# Minibinder variants against a PIN domain-containing protein

Target, a PIN domain-containing protein: MILEHYVLDTATLLALGGHKQVSGLIHVAGRDPTVRLWVPIVCALEAERDRAGIVDYLGILDVLHTLDADYATVHAVAGLHCRGVPFGVGAAVHVTRPTLQRPDGALITTTDPHAYEGLNVPVMDLNQ

Starting binder: SYRASFGSPRAMFRFYFLFWRLLRAARAAAGGDVSDEELERLIDESQEEAVRRLRAEGYEVTLRRVN

Here is the predicted structure of the unmutated complex.
Amino acid sequence: MILEHYVLDTATLLALGGHKQVSGLIHVAGRDPTVRLWVPIVCALEAERDRAGIVDYLGILDVLHTLDADYATVHAVAGLHCRGVPFGVGAAVHVTRPTLQRPDGALITTTDPHAYEGLNVPVMDLNQ
Amino acid sequence: SYRASFGSPRAMFRFYFLFWRLLRAARAAAGGDVSDEELERLIDESQEEAVRRLRAEGYEVTLRRVN
Repeated sequence: MILEHYVLDTATLLALGGHKQVSGLIHVAGRDPTVRLWVPIVCALEAERDRAGIVDYLGILDVLHTLDADYATVHAVAGLHCRGVPFGVGAAVHVTRPTLQRPDGALITTTDPHAYEGLNVPVMDLNQ
Repeated sequence: SYRASFGSPRAMFRFYFLFWRLLRAARAAAGGDVSDEELERLIDESQEEAVRRLRAEGYEVTLRRVN
């Protein structure tokens, strides 16, 4: 089974519970086992800081898989931060790279695609 | 350049995933550094191939040129 990996970034997490396309993504993942939804822990923390209760809500949604930040993640995010990239945006960018676990990488899904301008990463605008 | 239209949300997610995978492979085959003109060509070709694969999988998708 070949998995399709999608990343929910900070902006998308902040839109949980009210955004039609975000709800649509969750619904698709609930019905299609080839669709895998990743939440970078950095993005979860940023979202929780801005909207209390998001971490609890993520825990209810069985289709969401949190992705821990190892040192390689922190190092990459710190490097992007020096270039003016917010931590959560940088964490989402880092997940897009091909790895043994995700050989085709991942596609960022976001309600704020402008945050990724100039970063040359795969992005899908959920406000379409 | 192209704009895509989809018959379902699942088709839309599938298209973007395939498109980016194909584009990454095409850029790697070209050696990684390509001119802006070559990048535009690789983008168009990757979108065309993603549409062909979606249609072969039974998805409804329309690709139209926008200029």

All structures and effects on binding described here are computational predictions, not measurements.

## 1. Y16H

Bearing Y16H, the binder is predicted to bind the target much more strongly than the starting design. Both side chains rest against target M124 from the binder's first helix. With histidine, binder M12, F13 and F17 gain contacts with target Q21, L126 and Y6, respectively, so the smaller ring may let the helix settle more closely. This design becomes the reference, on which further mutations are made.

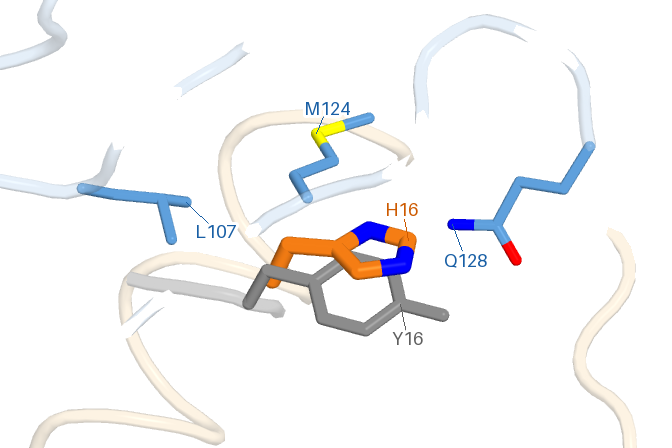
Y16H near target L107, M124 and Q128, with the old side chain in gray, the new one in orange and target residues in blue. Only one of the repeated predictions is pictured each time, with dashes for its possible hydrogen bonds; the description keeps to bonds found in a majority of the models.

## 2. R10H

Modeling suggests that, upon R10H, the binder loses much of its affinity. Binder R10 forms salt bridges with target E4 and D32 and a hydrogen bond with T34. Histidine still touches target V28 and hydrogen-bonds to D32, but is probably too short and too weakly charged to bridge both carboxylates. Binder W20 also loses its hydrogen bond to the target V123 backbone. R10 is retained.

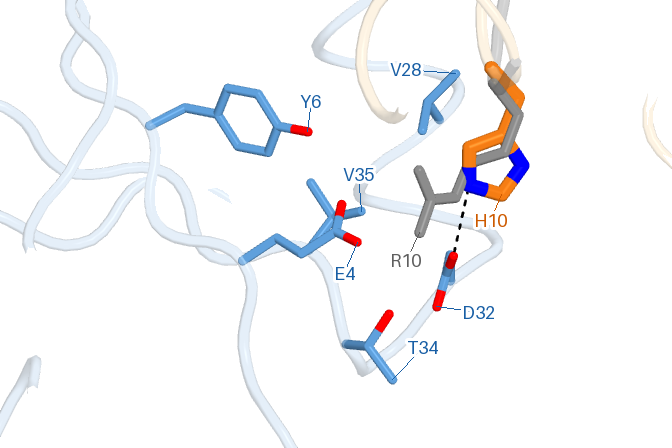
R10H with target E4, V28, D32 and T34.

## 3. P9V + F13L + H16L

The P9V + F13L + H16L variant is predicted to perform far worse than the reference. In the reference, binder P9 grazes target V28, F13 sits among target Y6, L25, M124 and L126, and H16 meets target M124. The variant cannot be placed reliably on the target. Loss of the F13 ring is a plausible cause, but the three effects cannot be separated. None of the mutations is kept.

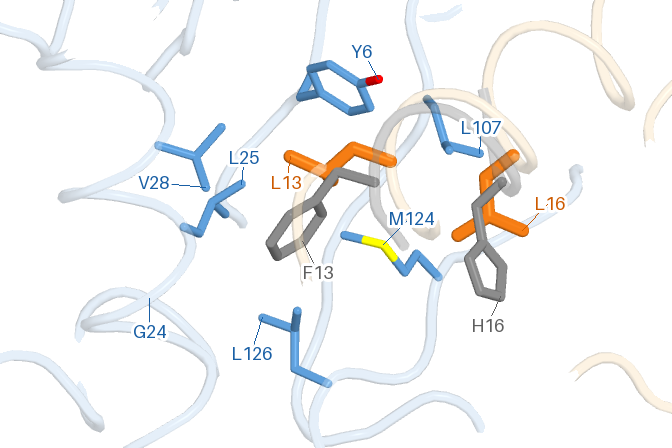
F13L and H16L with target Y6, L25, M124 and L126.

## 4. M12Q

The M12Q variant is computed to be a worse binder than the reference. Binder M12 lies against target Q21 and M124, whereas glutamine keeps only the M124 contact. Binder F17 also loses its packing against target H5 and Y6. A polar amide may suit this surface less well than the nonpolar methionine, which stays.

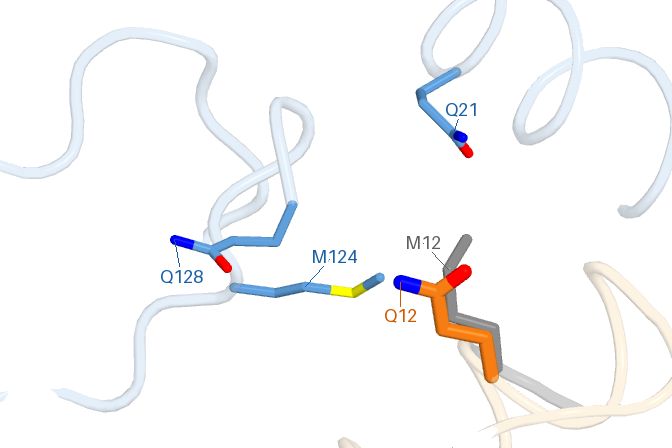
M12Q with target Q21, M124 and Q128.

## 5. F17E

Carrying F17E, the binder forms a predicted interaction far weaker than that of the reference. Binder F17 covers target strand residues E4, H5 and Y6, while the glutamate variant yields no dependable bound arrangement. Removing the ring and placing a negative charge near target E4 are both likely to be unfavorable. The reference is unchanged.

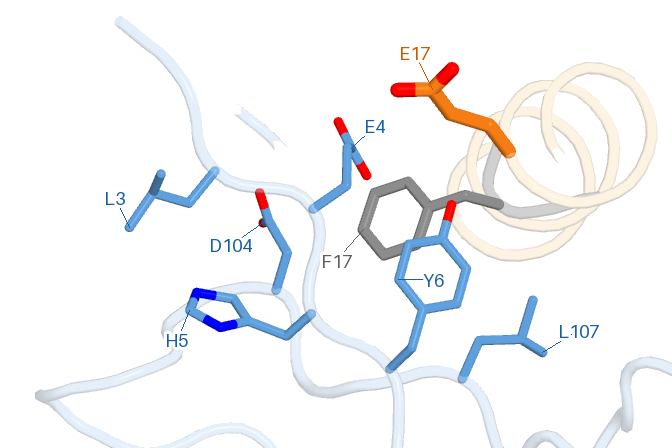
F17E with target E4, H5, Y6 and D104.

## 6. W20H

Once W20H is introduced, the modeled interaction strengthens. Like tryptophan, histidine contacts target L107 and P122 and hydrogen-bonds to the V123 backbone. Binder R24 additionally reaches target P122. The smaller ring may supply the same interactions with an easier fit, although the contacts change too little to explain the gain clearly. This design becomes the reference.

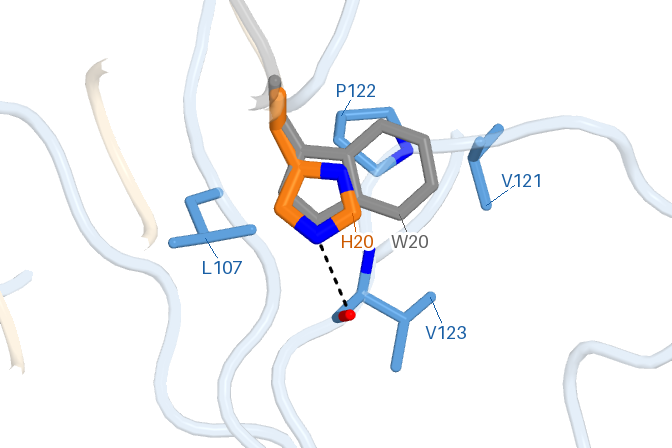
W20H with target L107, P122 and V123.

## 7. F17W + L18V + R21Q

Bearing F17W + L18V + R21Q, the binder is expected to bind more strongly than the reference. Binder W17 keeps target E4 and H5, gives up Y6 and extends to D104, A106 and L107. Binder position 18 makes no lasting target contact with either side chain. Binder Q21 replaces the arginine's salt bridge and packing at target D104 with a hydrogen bond to its backbone, and binder R24 leaves target P122.

The broader indole ring may account for the gain, but no design isolates it. All three mutations enter the new reference.

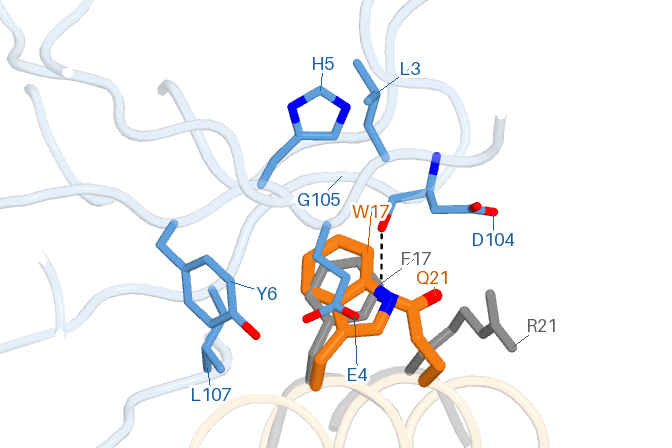
F17W and R21Q with target E4, H5, D104 and L107.

## 8. H20M

Modeling suggests that H20M costs the binder affinity. Methionine preserves the packing against target L107 and P122 and adds A106, but lacks the histidine's hydrogen bond to the target V123 backbone. Extra nonpolar contact apparently does not make up for that bond, which tryptophan also makes. H20 is retained.

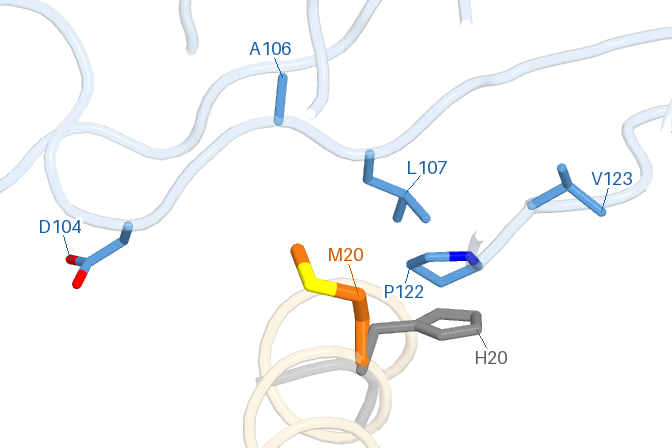
H20M with target A106, L107, P122 and V123.

## 9. H16I + H20Q + R24N

The H16I + H20Q + R24N variant performs far worse than the reference in the predictions. Binder I16 still meets target M124, but binder Q20 keeps only target P122, losing L107 and the V123 hydrogen bond. Binder N24 lacks the arginine's contacts with target D104.

Elsewhere, binder M12 separates from target Q21 and M124, and binder F13 trades packing against target Y6 for V28. This suggests a shifted helix, though no single mutation can be blamed. The reference stands.

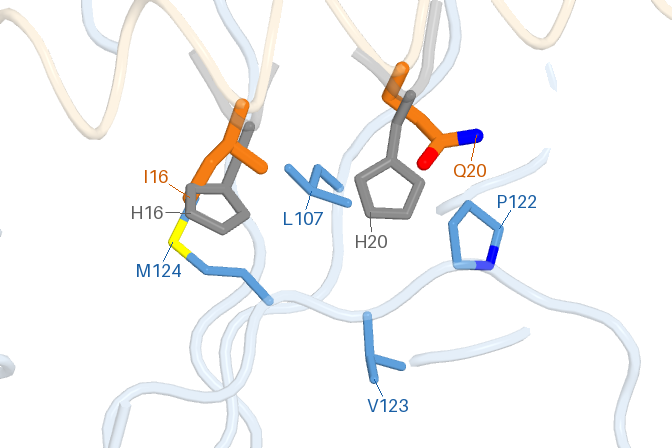
H16I and H20Q with target L107, P122, V123 and M124.

## 10. R10Y + F13I + R14L

The R10Y + F13I + R14L variant is predicted to be a far worse binder than the reference. Binder Y10 contacts target H27 and V28 and hydrogen-bonds to R31, but the salt bridges to target E4 and D32 disappear. Binder L14 only brushes target E4, with which arginine forms a salt bridge. Binder I13 keeps target Y6 and L25 and adds V28, but loses M124 and L126. Lost charge pairing and altered packing may both contribute, and no mutation is kept.

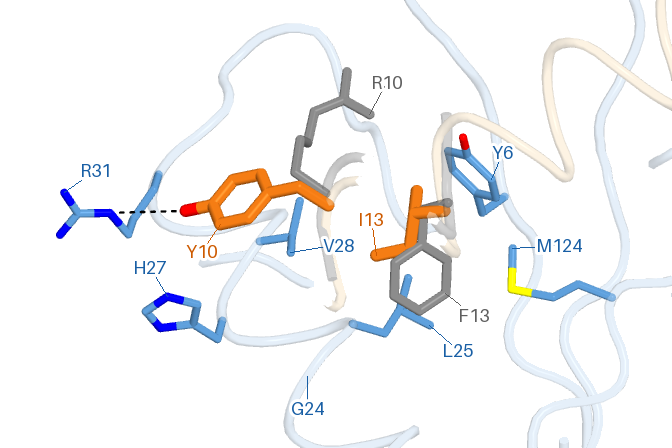
R10Y and F13I with target Y6, L25, H27, V28 and R31.

## 11. R24I

Carrying R24I, the binder forms a computed interaction that roughly matches that of the reference. Binder R24 leans on target D104 and hydrogen-bonds to its backbone, whereas isoleucine makes only glancing contact with target P122. The arginine's contacts therefore appear to contribute little. With no clear gain, R24 stays.

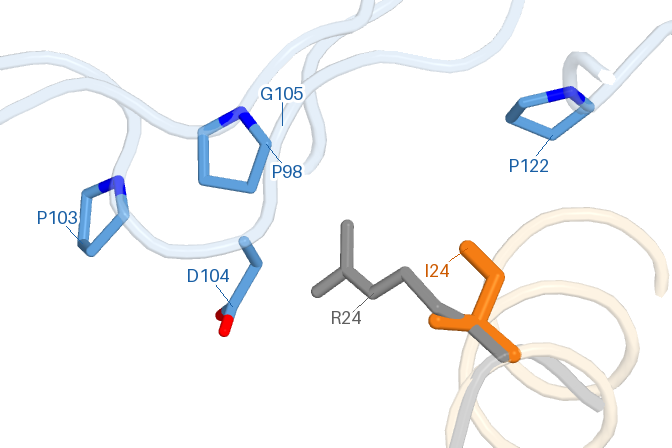
R24I with target P98, D104 and P122.

## 12. F13M

Once F13M is introduced, the predicted interaction persists at about the same strength. Methionine keeps the backbone hydrogen bond to target Y6 and the packing against Y6, L25 and M124, while exchanging L126 for V28. A long, flexible nonpolar side chain seems able to fill this site about as well as the ring. The reference keeps F13.

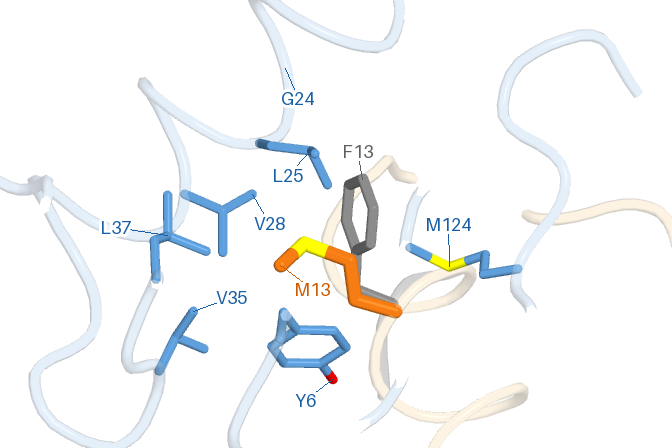
F13M with target Y6, L25, V28 and M124.

## 13. R24S

Bearing R24S, the binder is predicted to bind with essentially unchanged strength. Serine gives up the arginine's interactions with target D104 and makes no persistent contact of its own. As with isoleucine, the result suggests that this position is peripheral to the interface. The mutation is not carried forward.

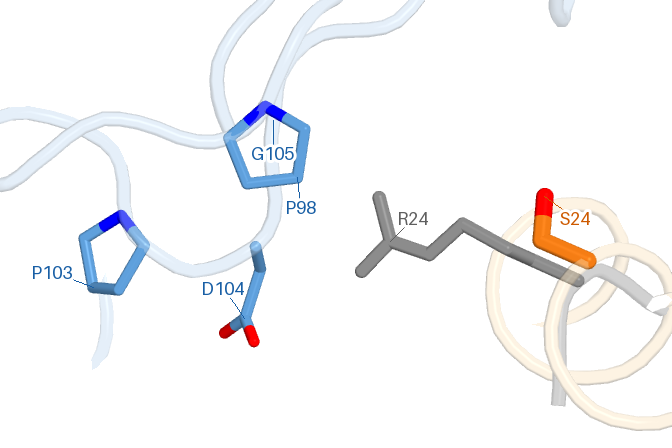
R24S with target P98, P103, D104 and G105.

## 14. F13V

Modeling suggests that, upon F13V, the binder loses affinity. Valine retains the packing and backbone hydrogen bond at target Y6 but no longer reaches L25, M124 or L126. Binder M12 also loses target Q21 and M124. The short, branched side chain probably underfills a site that phenylalanine and methionine both span. F13 remains.

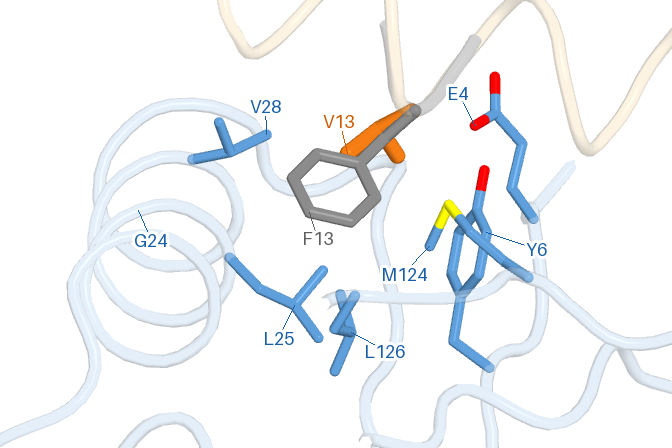
F13V with target Y6, L25, M124 and L126.

## 15. R14M

The R14M variant is expected to perform worse than the reference. The salt bridge from binder R14 to target E4 gives way to marginal contacts with target E4 and Y6, and binder R10 loses target V35. Because methionine is also long but is neutral, the missing positive charge is the likely cause. R14 is retained.

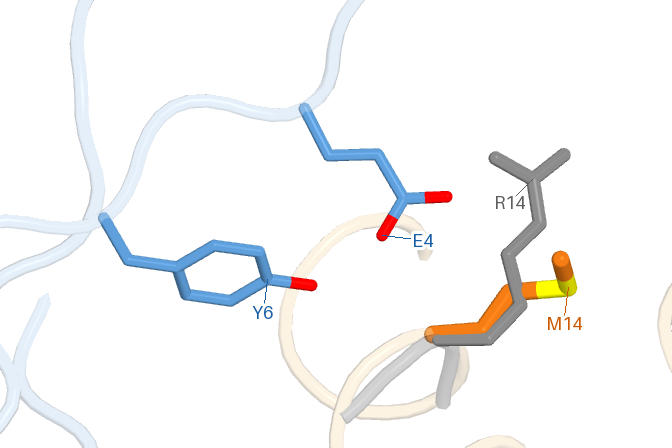
R14M with target E4 and Y6.

## 16. P9F

The P9F variant is computed to be about as good a binder as the reference. Binder P9 scarcely meets target V28, whereas phenylalanine lies against target K20, Q21 and G24. The contacts do not explain why this added packing brings no benefit. The reference is unchanged.

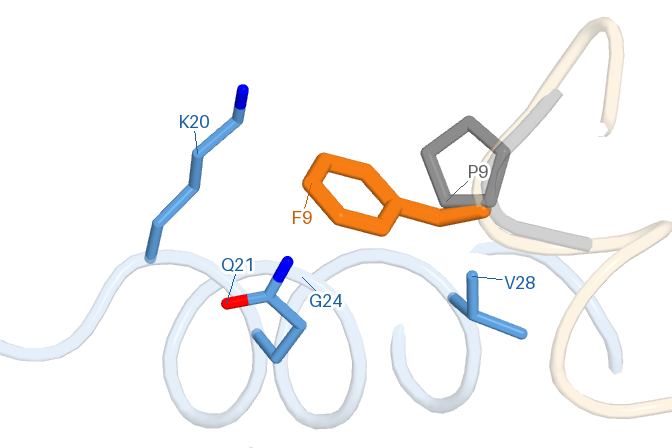
P9F with target K20, Q21, G24 and V28.

## Final design

The best design overall is design 7, which carries Y16H + F17W + L18V + W20H + R21Q. Its interface is modeled with confidence, and it is predicted to bind far better than the starting design.

Final binder: SYRASFGSPRAMFRFHWVFHQLLRAARAAAGGDVSDEELERLIDESQEEAVRRLRAEGYEVTLRRVN

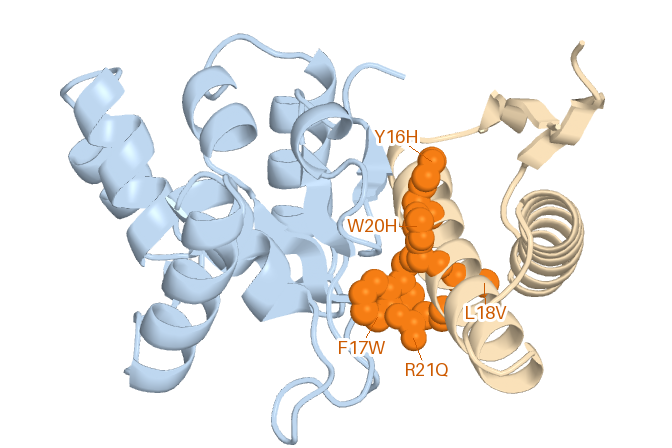
The final complex, with the target in pale blue, the binder in pale orange and side chains that differ from the start as orange spheres.

## What the predictions favor

The predictions favor a binder helix that combines charge pairing with nonpolar packing. Arginines at binder positions 10 and 14 complement target E4, with position 10 also reaching target D32. Methionine is preferred to glutamine at position 12, and position 13 calls for a large nonpolar side chain, phenylalanine or methionine, that spans target Y6, L25 and M124.

Histidine is favored over tyrosine at binder position 16 and over tryptophan or methionine at position 20, where it offers both a compact ring and a hydrogen bond to the target V123 backbone. Position 17 suits an aromatic ring against the target strand at E4 and H5, although tryptophan's advantage is seen only together with L18V + R21Q. Positions 9 and 24 tolerate the single mutations tried.

The changes to avoid are removing the positive charge at binder position 10 or 14, placing an acid at 17, shrinking 13 to valine and giving up the hydrogen bond at 20.